# Recognizing an ankyrin repeat surface with a minibinder

The target was a protein from the PVC group of bacteria with three ankyrin repeats, units built from paired helices and connecting loops.

Target sequence: MMIDSNSRFARAIADEDVAAAIAIARDDPGVIDLKLPSSYQYERALHAAVRVDSAELAEIVLDHGVEVDVHDGEGYTPLFLAPERGASLDVVKLLVERGADIHVDNDNPLWSAIWHVSYGFGGMPIVRYLVKQGSRPRGLTHAAEAGKLRIVQVLTELGANLNEVDEAGHTPLDYATGVAKTFMWEQIKKKKSREHKGVEKFLRSQGGKLSAELK

Its site combined aromatic helix residues, including F80, W111, W115 and Y119, with loops bearing Y42, E74, Y76, F121 and F183. The acidic E84, E145 and D166 lay alongside them.

The starting binder had 91 residues: LEEEIKELKKKFEELEKKLAKKDDLLSAQAARLVRFLIKLIDKGSIKDEEELKAFQKMLKEIEEATEKGKPVKSEYARRFMGYSPKYKKLQ

The predicted pose of the binder on its target:
């Protein structure tokens, strides 16, 4: 027999040869159950389909009966990783239409999308889509910390709570003003002080408060 | 400055590869953080010496934590890991 389908599939995924991966998965669907040997530790076929941004491969994997919210070795679902991997809206829509839990871990997929948008990696269509599907936008602190006024404005339009505190007890305004300690980001943030002043002004104009001002 | 940024990125890439080979959760979480930092470098986040020093410091902090088999305990790492169920269990 030739080199087995598991090895060929794993190689196609590692090479990001989507067409080959699809062909192998159609011919021998058992490869779909493989834990992939990759730098993305314990990557499953559905996570790989997200990483290579293939809705077609993702659909083949899902049609095989794979759980849409299957966890990788780090405990992440494919939907959570989609913004981090730079996946298109098409892949995100497929996952959600096939039953992916948009609320997993307190709306963590939307939180991840807002994080990556706030640092300039694109994905605003994903943010808008997930909000439309009912996810609450709870990552305004990321945009405020990054000094991204336009993103803060869009999230506010989408219904983000300007005074919701994060796990450290900080509001978006805490981060925009520098009241919140952000040790690794403080040195980077100093170069964006004009942008942060704009965010501060906007948040205050909309009723945003420091955490110390909440009662 | 450009040469120093290029050298730093290479060090982050070497660290990512080293961490990705390990079969443990702390290394996987550190690798995820390193991948994000590489993406920030690629988007031109380092524009001066102060920003270069900040990324060099982050590199050292990640190296030290992972050599000791401990989580990266900066406030940034906590926020980046977010609401990960596995990250919270490590705390």
């Amino acid at each position: 027999m030739m080199i087995d389908s598991n090895s060929r599939f794993a190689r196609a995924i590692a090479d990001e040869d989507v067409a080959a991966a699809i062909a192998i998965a159609r011919d021998d669907p058992g490869v779909i159950d493989l834990k992939l040997p990759s730098s993305y530790q314990y990557e499953r076929a559905l996570h790989a389909a997200v990483r290579v941004d293939s809705a077609e491969l993702a659909e083949i994997v899902l049609d095989h009966g794979v759980e849409v919210d299957v966890h990788d070795g780090e405990g992440y679902t494919p939907l959570f990783l989609a913004p981090e991997r730079g996946a298109s809206l098409d892949v995100v829509k497929l996952l959600v239409e096939r039953g992916a839990d948009i609320h997993v871990d307190n709306d963590n997929p939307l939180w991840s999308a807002i994080w990556h948008v706030s640092y300039g990696f694109g994905g605003m269509p994903i943010v808008r889509y997930l909000v439309k599907q009912g996810s609450r936008p709870r990552g305004l602190t990321h945009a405020a910390e990054a000094g991204k006024l336009r993103i803060v404005q869009v999230l506010t339009e989408l219904g983000a709570n300007l005074n919701e505190v994060d796990e450290a007890g900080h509001t978006p305004l805490d981060y925009a003003t520098g009241v919140a300690k952000t040790f690794m980001w403080e040195q980077i943030k100093k170069k964006k002080s004009r942008e942060h002043k704009g965010v501060e002004k906007f948040l205050r104009s909309q009723g945003g408060k420091l955490s110390a001002e909440l009662k | 400055l450009e040469e120093e940024i290029k050298e730093l990125k290479k060090k982050f890439e070497e660290l990512e590869k080293k961490l990705a080979k390990k079969d443990d959760l702390l290394s996987a979480q550190a690798a995820r953080l390193v991948r994000f930092l590489i993406k920030l470098i690629d988007k031109g986040s380092i524009k001066d010496e102060e920003e270069l020093k900040a990324f060099q410091k982050m590199l050292k902090e990640i190296e030290e934590a992972t050599e000791k088999g401990k989580p990266v305990k900066s406030e940034y790492a906590r926020r980046f890991m977010g609401y990960s169920p596995k990250y919270k269990k490590l705390q």

All structures and outcomes described here came from prediction, and none was measured. Substituted positions always belong to the binder, and the residues they touched belong to the target.

## The aromatic face and its acidic border

The first design changed F to Y at position 36 and Y to P at position 83. F36 had packed against the target's W115, H116, Y119 and F121, while Y83 had touched N108, W111, R138 and E167. It scored below the start. The binder shifted, Y36 touched only E84 and W115, and P83 made glancing contacts. The added hydroxyl may have suited the aromatic cluster poorly.

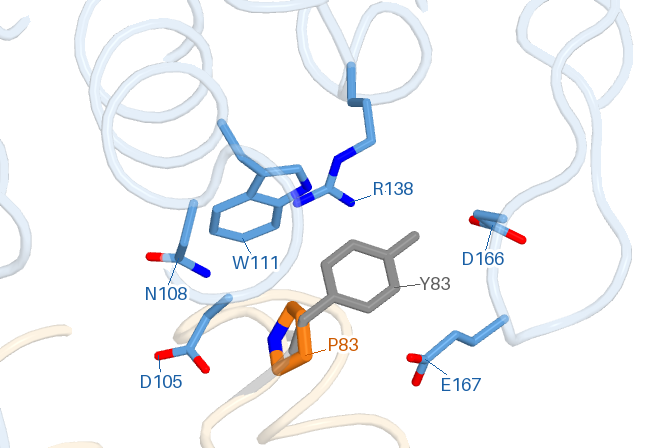
Y to P at position 83 near target N108, W111 and R138, with the old side chain gray, the new one orange and target residues blue. These views use one predicted model apiece and draw its polar contacts as dashes; the text goes by what most predictions agree on, which may be fewer bonds.

Next came E to Q at position 16, L to N at 25, F to L at 36 and E to R at 61. L25 had rested on the target's E74 and F36 in the aromatic cluster; the others lacked steady contacts. The design badly underperformed in silico, yielding no reliable placement. Losing the ring at 36 was one plausible cause.

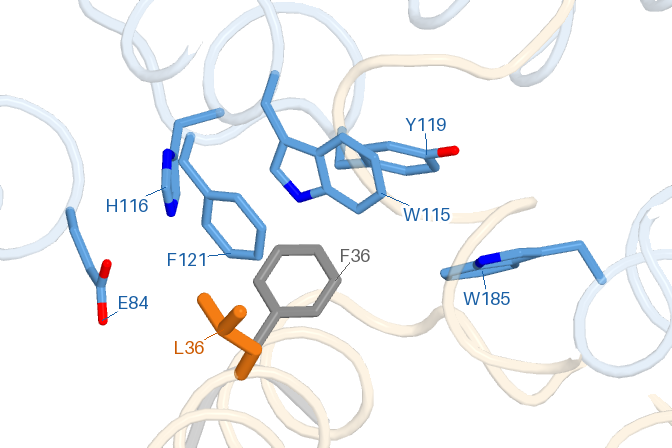
F to L at position 36, overlaid on the earlier pose, near target W115, H116, Y119 and F121.

Another design changed K to S at position 57, which had no stable partner, and K to P at 88, which had formed a salt bridge with the target's E167. It scored about level with the start, which remained the running best. Neither new residue engaged the target, though binder R35 gained a salt bridge to E74. The E167 pairing appeared dispensable.

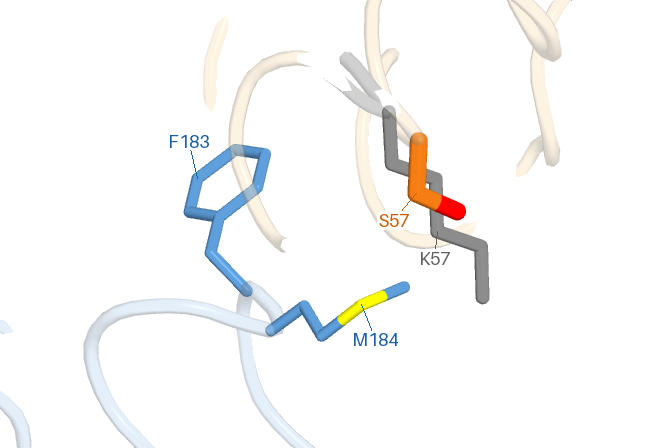
K to S at position 57 near target F183 and M184.

R to V at position 32 was combined with R to E at 35, A to N at 77 and M to L at 81. R32 had hydrogen-bonded to the target's Y76 and paired with E84, and R35 had lain against Y40; the other two had no steady partners. The set was computed to be highly unfavorable, and the binder's position became uncertain. Removing two positive charges near an acidic surface probably contributed.

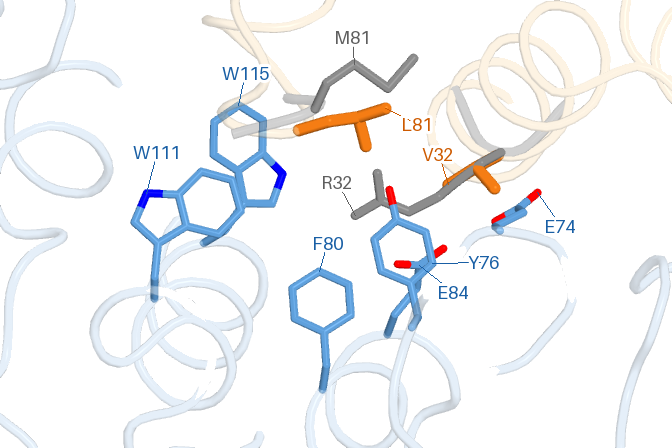
R to V at position 32 and M to L at 81, overlaid on the earlier pose, with target Y76, E84 and W115.

R to Y at position 32 followed, with E to L at 51, A to G at 54 and R to F at 79. Besides the R32 contacts, this involved E51 grazing the target's I188 and K191, A54 touching Q187, and R79 lying on W115 and Y175 while bonding to H142, E145 and D166. The design scored far below the start and found no dependable pose. Rings can mimic arginine's flat packing but not its charge, a likely handicap here.

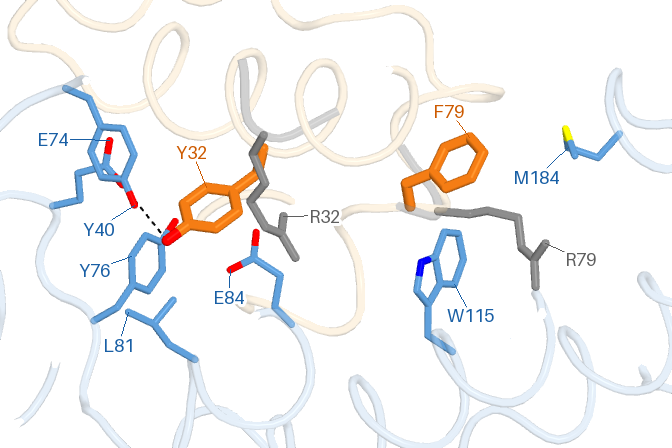
R to F at position 79 and R to Y at 32, with target Y76, E84 and W115.

## The loops around target E74 and F183

A to V at position 28 and R to F at 35 replaced residues that had touched the target's E74 and Y40, respectively. The modelled interface deteriorated sharply, leaving no trustworthy arrangement. Two more hydrophobic side chains may have been a poor match for these largely polar loops.

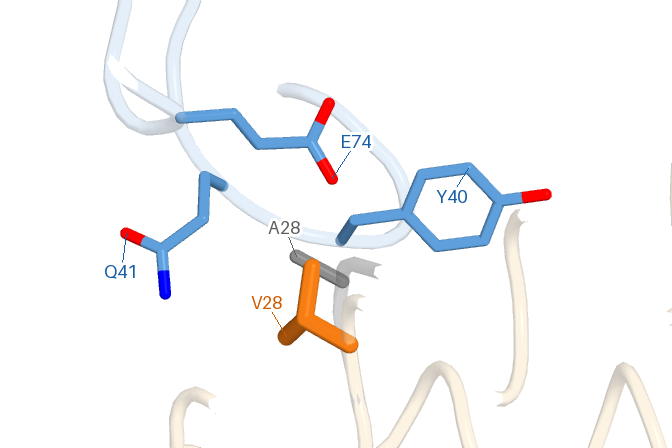
A to V at position 28 near target Y40, Q41 and E74.

The next design changed A to Q at position 28, Q to M at 29, Y to F at 76 and M to F at 81. A28 had touched the target's E74 and Q29 had brushed it; binder Y76 had packed on W115, and M81 had no regular contact. It outperformed the start in silico and became the running best, with all four carried forward. Q28 reached Q41, the M29 backbone bonded to E74, and F76 touched both W115 and F183. Binder L37 and F55 also met F183, suggesting a broader hydrophobic seal, although no substitution could be credited alone.

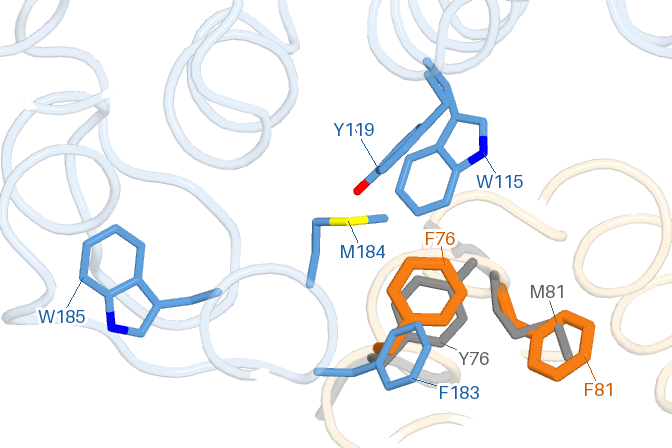
Y to F at position 76 and M to F at 81, with target W115, Y119 and F183.

F to K at position 55 and E to Q at 75 altered residues resting on the target's F183 and T182, respectively. The pair was computed to be strongly unfavorable, with no convincing pose. Placing a charge where two rings had met could have disrupted that seal.

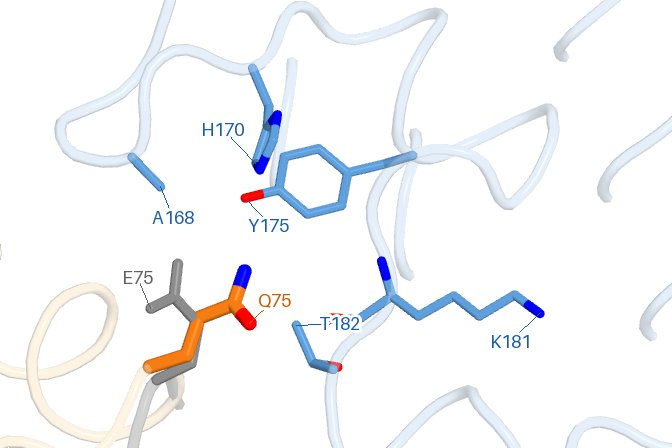
E to Q at position 75 near target K181 and T182.

Then came Q to G at position 28, M to S at 29, F to Y at 36 and F to W at 76. The old residues had engaged, in order, the target's Q41, E74, the aromatic cluster, and W115 with F183. The design scored far below the running best. S29 kept the backbone bond, but G28 scarcely reached the target, Y36 retained only W115, and W76 traded W115 for T182. Tyrosine at 36 again seemed unable to reproduce phenylalanine's broad packing.

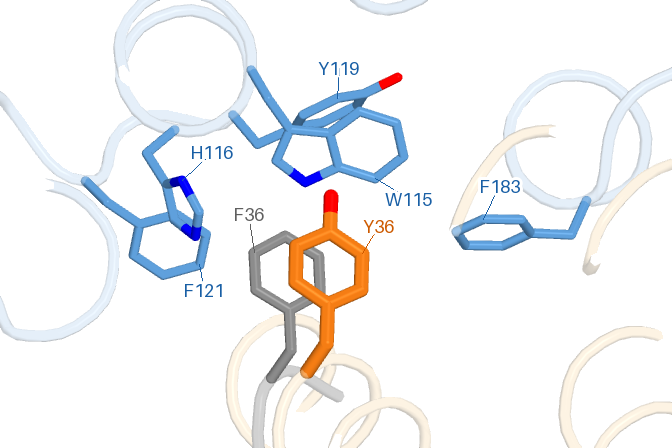
F to Y at position 36 near target W115, H116, Y119 and F121.

R to V at position 32 returned, now with L to Y at 40. R32 had held the target's Y76 and E84, and L40 had packed on Y119 and F121. The design underperformed severely in silico and could not be placed with confidence. Valine could not supply the salt bridge, and tyrosine may have crowded the neighboring rings.

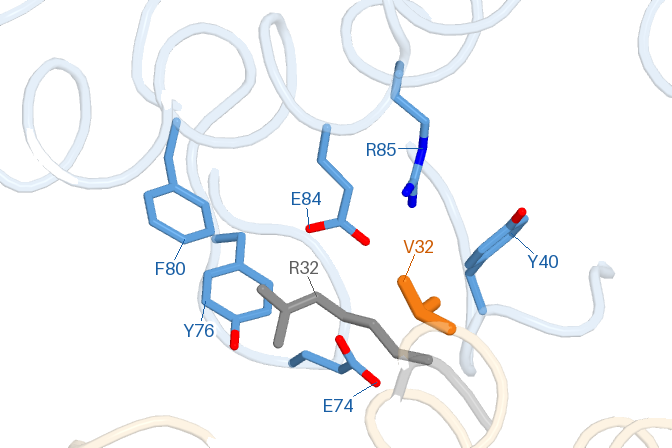
R to V at position 32, overlaid on the earlier pose, near target E74, Y76 and E84.

M to E at position 58 was paired with K to A at 86. M58 had touched the target's F183, and K86 had lain against G73 and E74, bonding to the G73 backbone. The modelled interface improved, and both substitutions entered the running best. E58 still touched F183, while A86 formed a backbone-to-backbone hydrogen bond with E74. Binder D23 bonded to Y42 instead of Q41. The smaller residue at 86 perhaps let the main chains settle together.

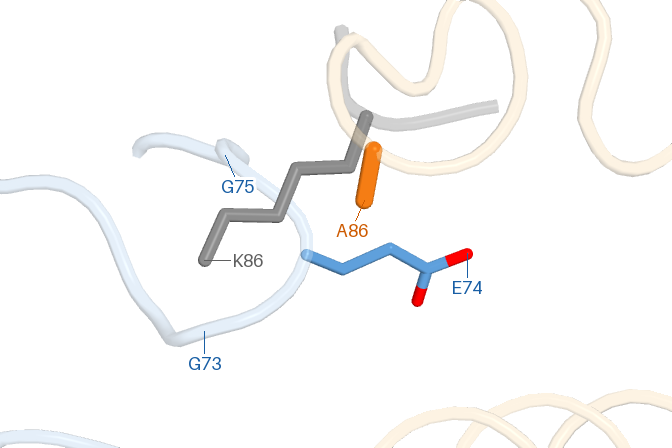
K to A at position 86 beside target G73, E74 and G75.

## The surface near target W111 and the flanking contacts

F to N at position 81 and Y to I at 83 replaced a residue skimming the target's E74 and one packed on N108 and W111. The design scored below the running best. I83 touched the target's F80 and W111 and bonded to N108 through its backbone, but N81 found no partner and binder S84 lost its bond to E74. This segment may have sat less well against the target loop.

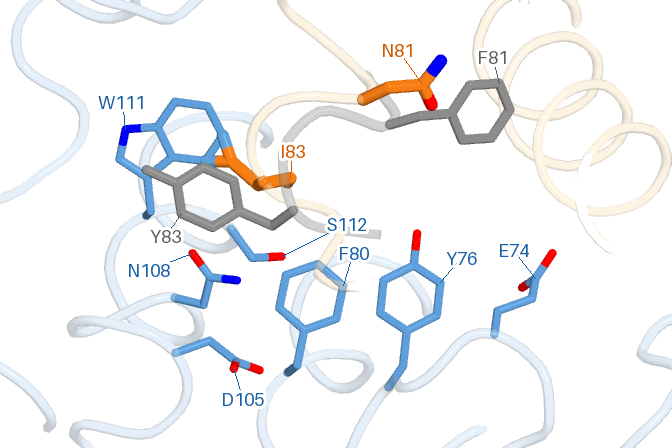
Y to I at position 83 and F to N at 81, with target F80, N108 and W111.

Y to S at position 83 was tried with K to M at 39, E to D at 50 and E to N at 75. Beyond the Y83 contacts, K39 had bonded to the target's E84 backbone and touched F121, E50 had sat by E186 and K190, and E75 had engaged T182 and the F183 backbone. The combination was computed to be very unfavorable. S83 bonded to N108 but left W111, M39 kept only F121, and D50 and N75 made marginal contacts. New polar interactions elsewhere apparently failed to compensate.

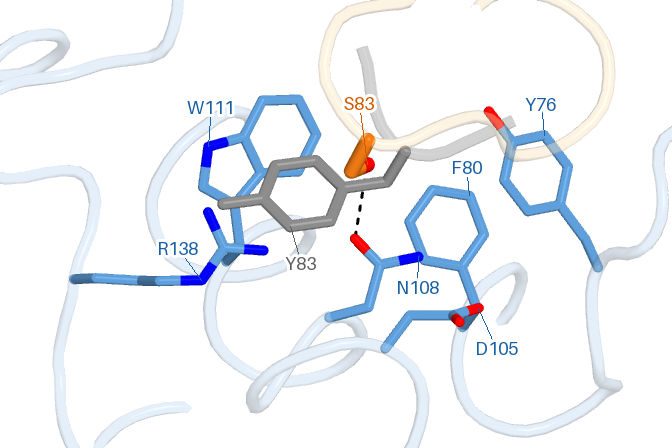
Y to S at position 83 near target N108 and W111.

Another design changed D to Y at position 23, E to V at 58, Y to T at 83 and P to T at 85. These residues had contacted, in order, the target's Y42, F183, N108 with W111, and G75. The modelled interface deteriorated greatly. The threonines at 83 and 85 bonded to R138 and D105, but Y23 and V58 had no lasting contacts. Hydrogen bonds, for which water competes, were probably a poor exchange for the lost packing and Y42 attachment.

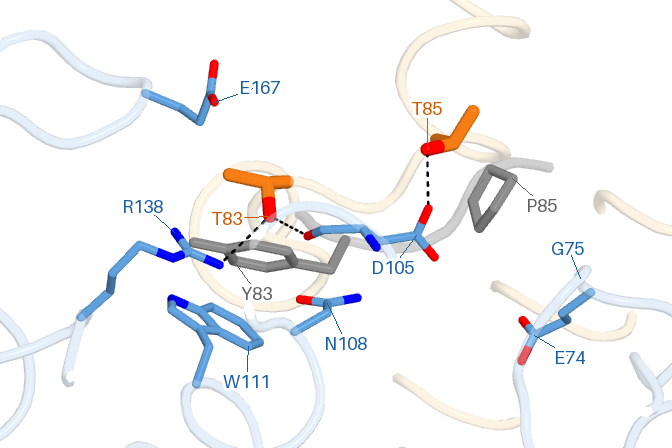
Y to T at position 83 and P to T at 85, with target D105, W111 and R138.

E to K at position 51 came with E to D at 75, F to Y at 80 and F to A at 81. E51 had bonded to the target's Q187, E75 had engaged T182 and F183, binder F80 had packed on W115, and F81 had grazed E74. The design scored far below the running best. Y80 kept W115 and A81 had no partner, but the binder shifted, with K51 meeting M184 and E186 and D75 meeting A168. Contacts with Y42 and G73 were lost, so the new orientation likely fitted those loops less well.

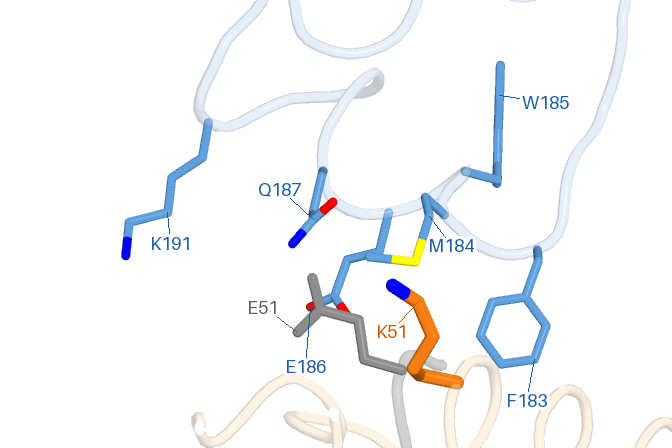
E to K at position 51 near target M184, E186 and Q187.

R to K at position 78, which had no steady contact, accompanied Y to P at 83, which had touched the target's N108 and W111. The design outperformed the running best in silico and replaced it, keeping both substitutions. K78 remained unengaged, while P83 packed against the target's F80 and W111. Proline may have supplied a rigid nonpolar surface, and its earlier poor showing could have reflected the accompanying Y36.

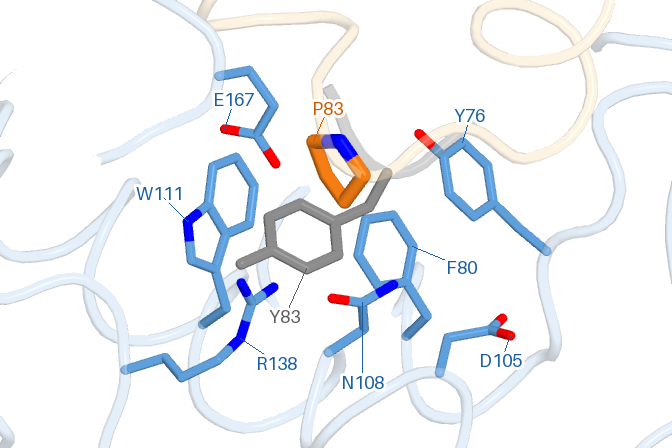
Y to P at position 83 near target F80, N108 and W111.

D to E at position 23 was combined with L to I at 25, A to K at 54 and P to A at 83. D23 had bonded to the target's Y42, L25 had touched Y42 and G73, A54 had brushed F183, and P83 had rested on F80 and W111. The modelled interface deteriorated. A83 kept that packing and K54 engaged T182 and F183, but E23 lost the Y42 bonds and I25 moved to E74. A loosened hold on the Y42 loop was a plausible explanation.

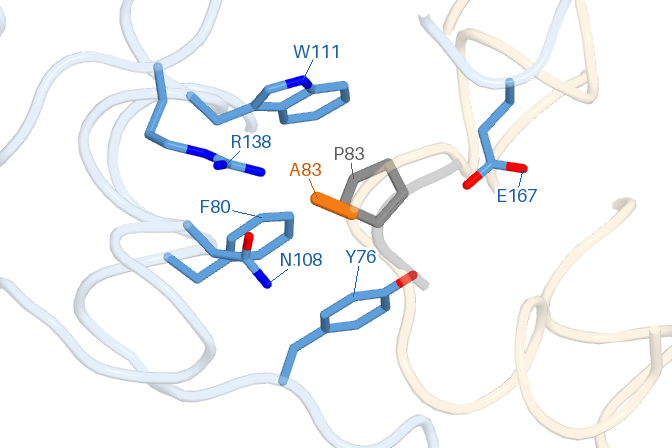
P to A at position 83 near target F80, N108 and W111.

## The interface as a whole

The best design overall was the one that added K78 and P83 to Q28, M29, E58, F76, F81 and A86. It scored far above the start, and its interface was predicted with confidence.

Its sequence: LEEEIKELKKKFEELEKKLAKKDDLLSQMAARLVRFLIKLIDKGSIKDEEELKAFQKELKEIEEATEKGKPVKSEFAKRFFGPSPAYKKLQ

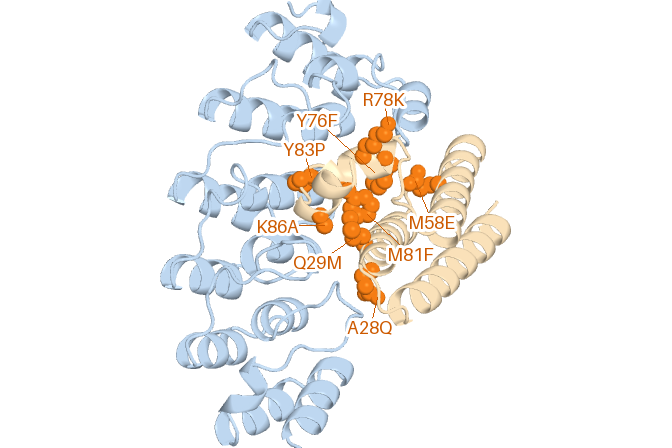
The whole final complex, with the target pale blue, the binder pale orange and side chains differing from the start as orange spheres.

Because substitutions always came in groups, preferences at single positions remained inferences. The predictions favored a hydrophobic center, with binder F36 and L40 against the target's Y119 and F121, binder F36, F76 and F80 on W115, and binder L37, F55 and F76 around F183. They also favored long, positively charged side chains at its borders: binder R32 for the target's E74 and E84, R79 for E145 and D166, and R35 and K39 for hydrogen bonds to its backbone.

At the edges, the models preferred a short aspartate at binder position 23 for the target's Y42, proline at 83 against the target's F80 and W111, and alanine at 86 beside E74. The predictions argued against tyrosine or leucine at 36, uncharged residues at 32 or 79, lysine at 55, replacing the glutamate at 75, and trading packing at 83 for a small hydroxyl side chain.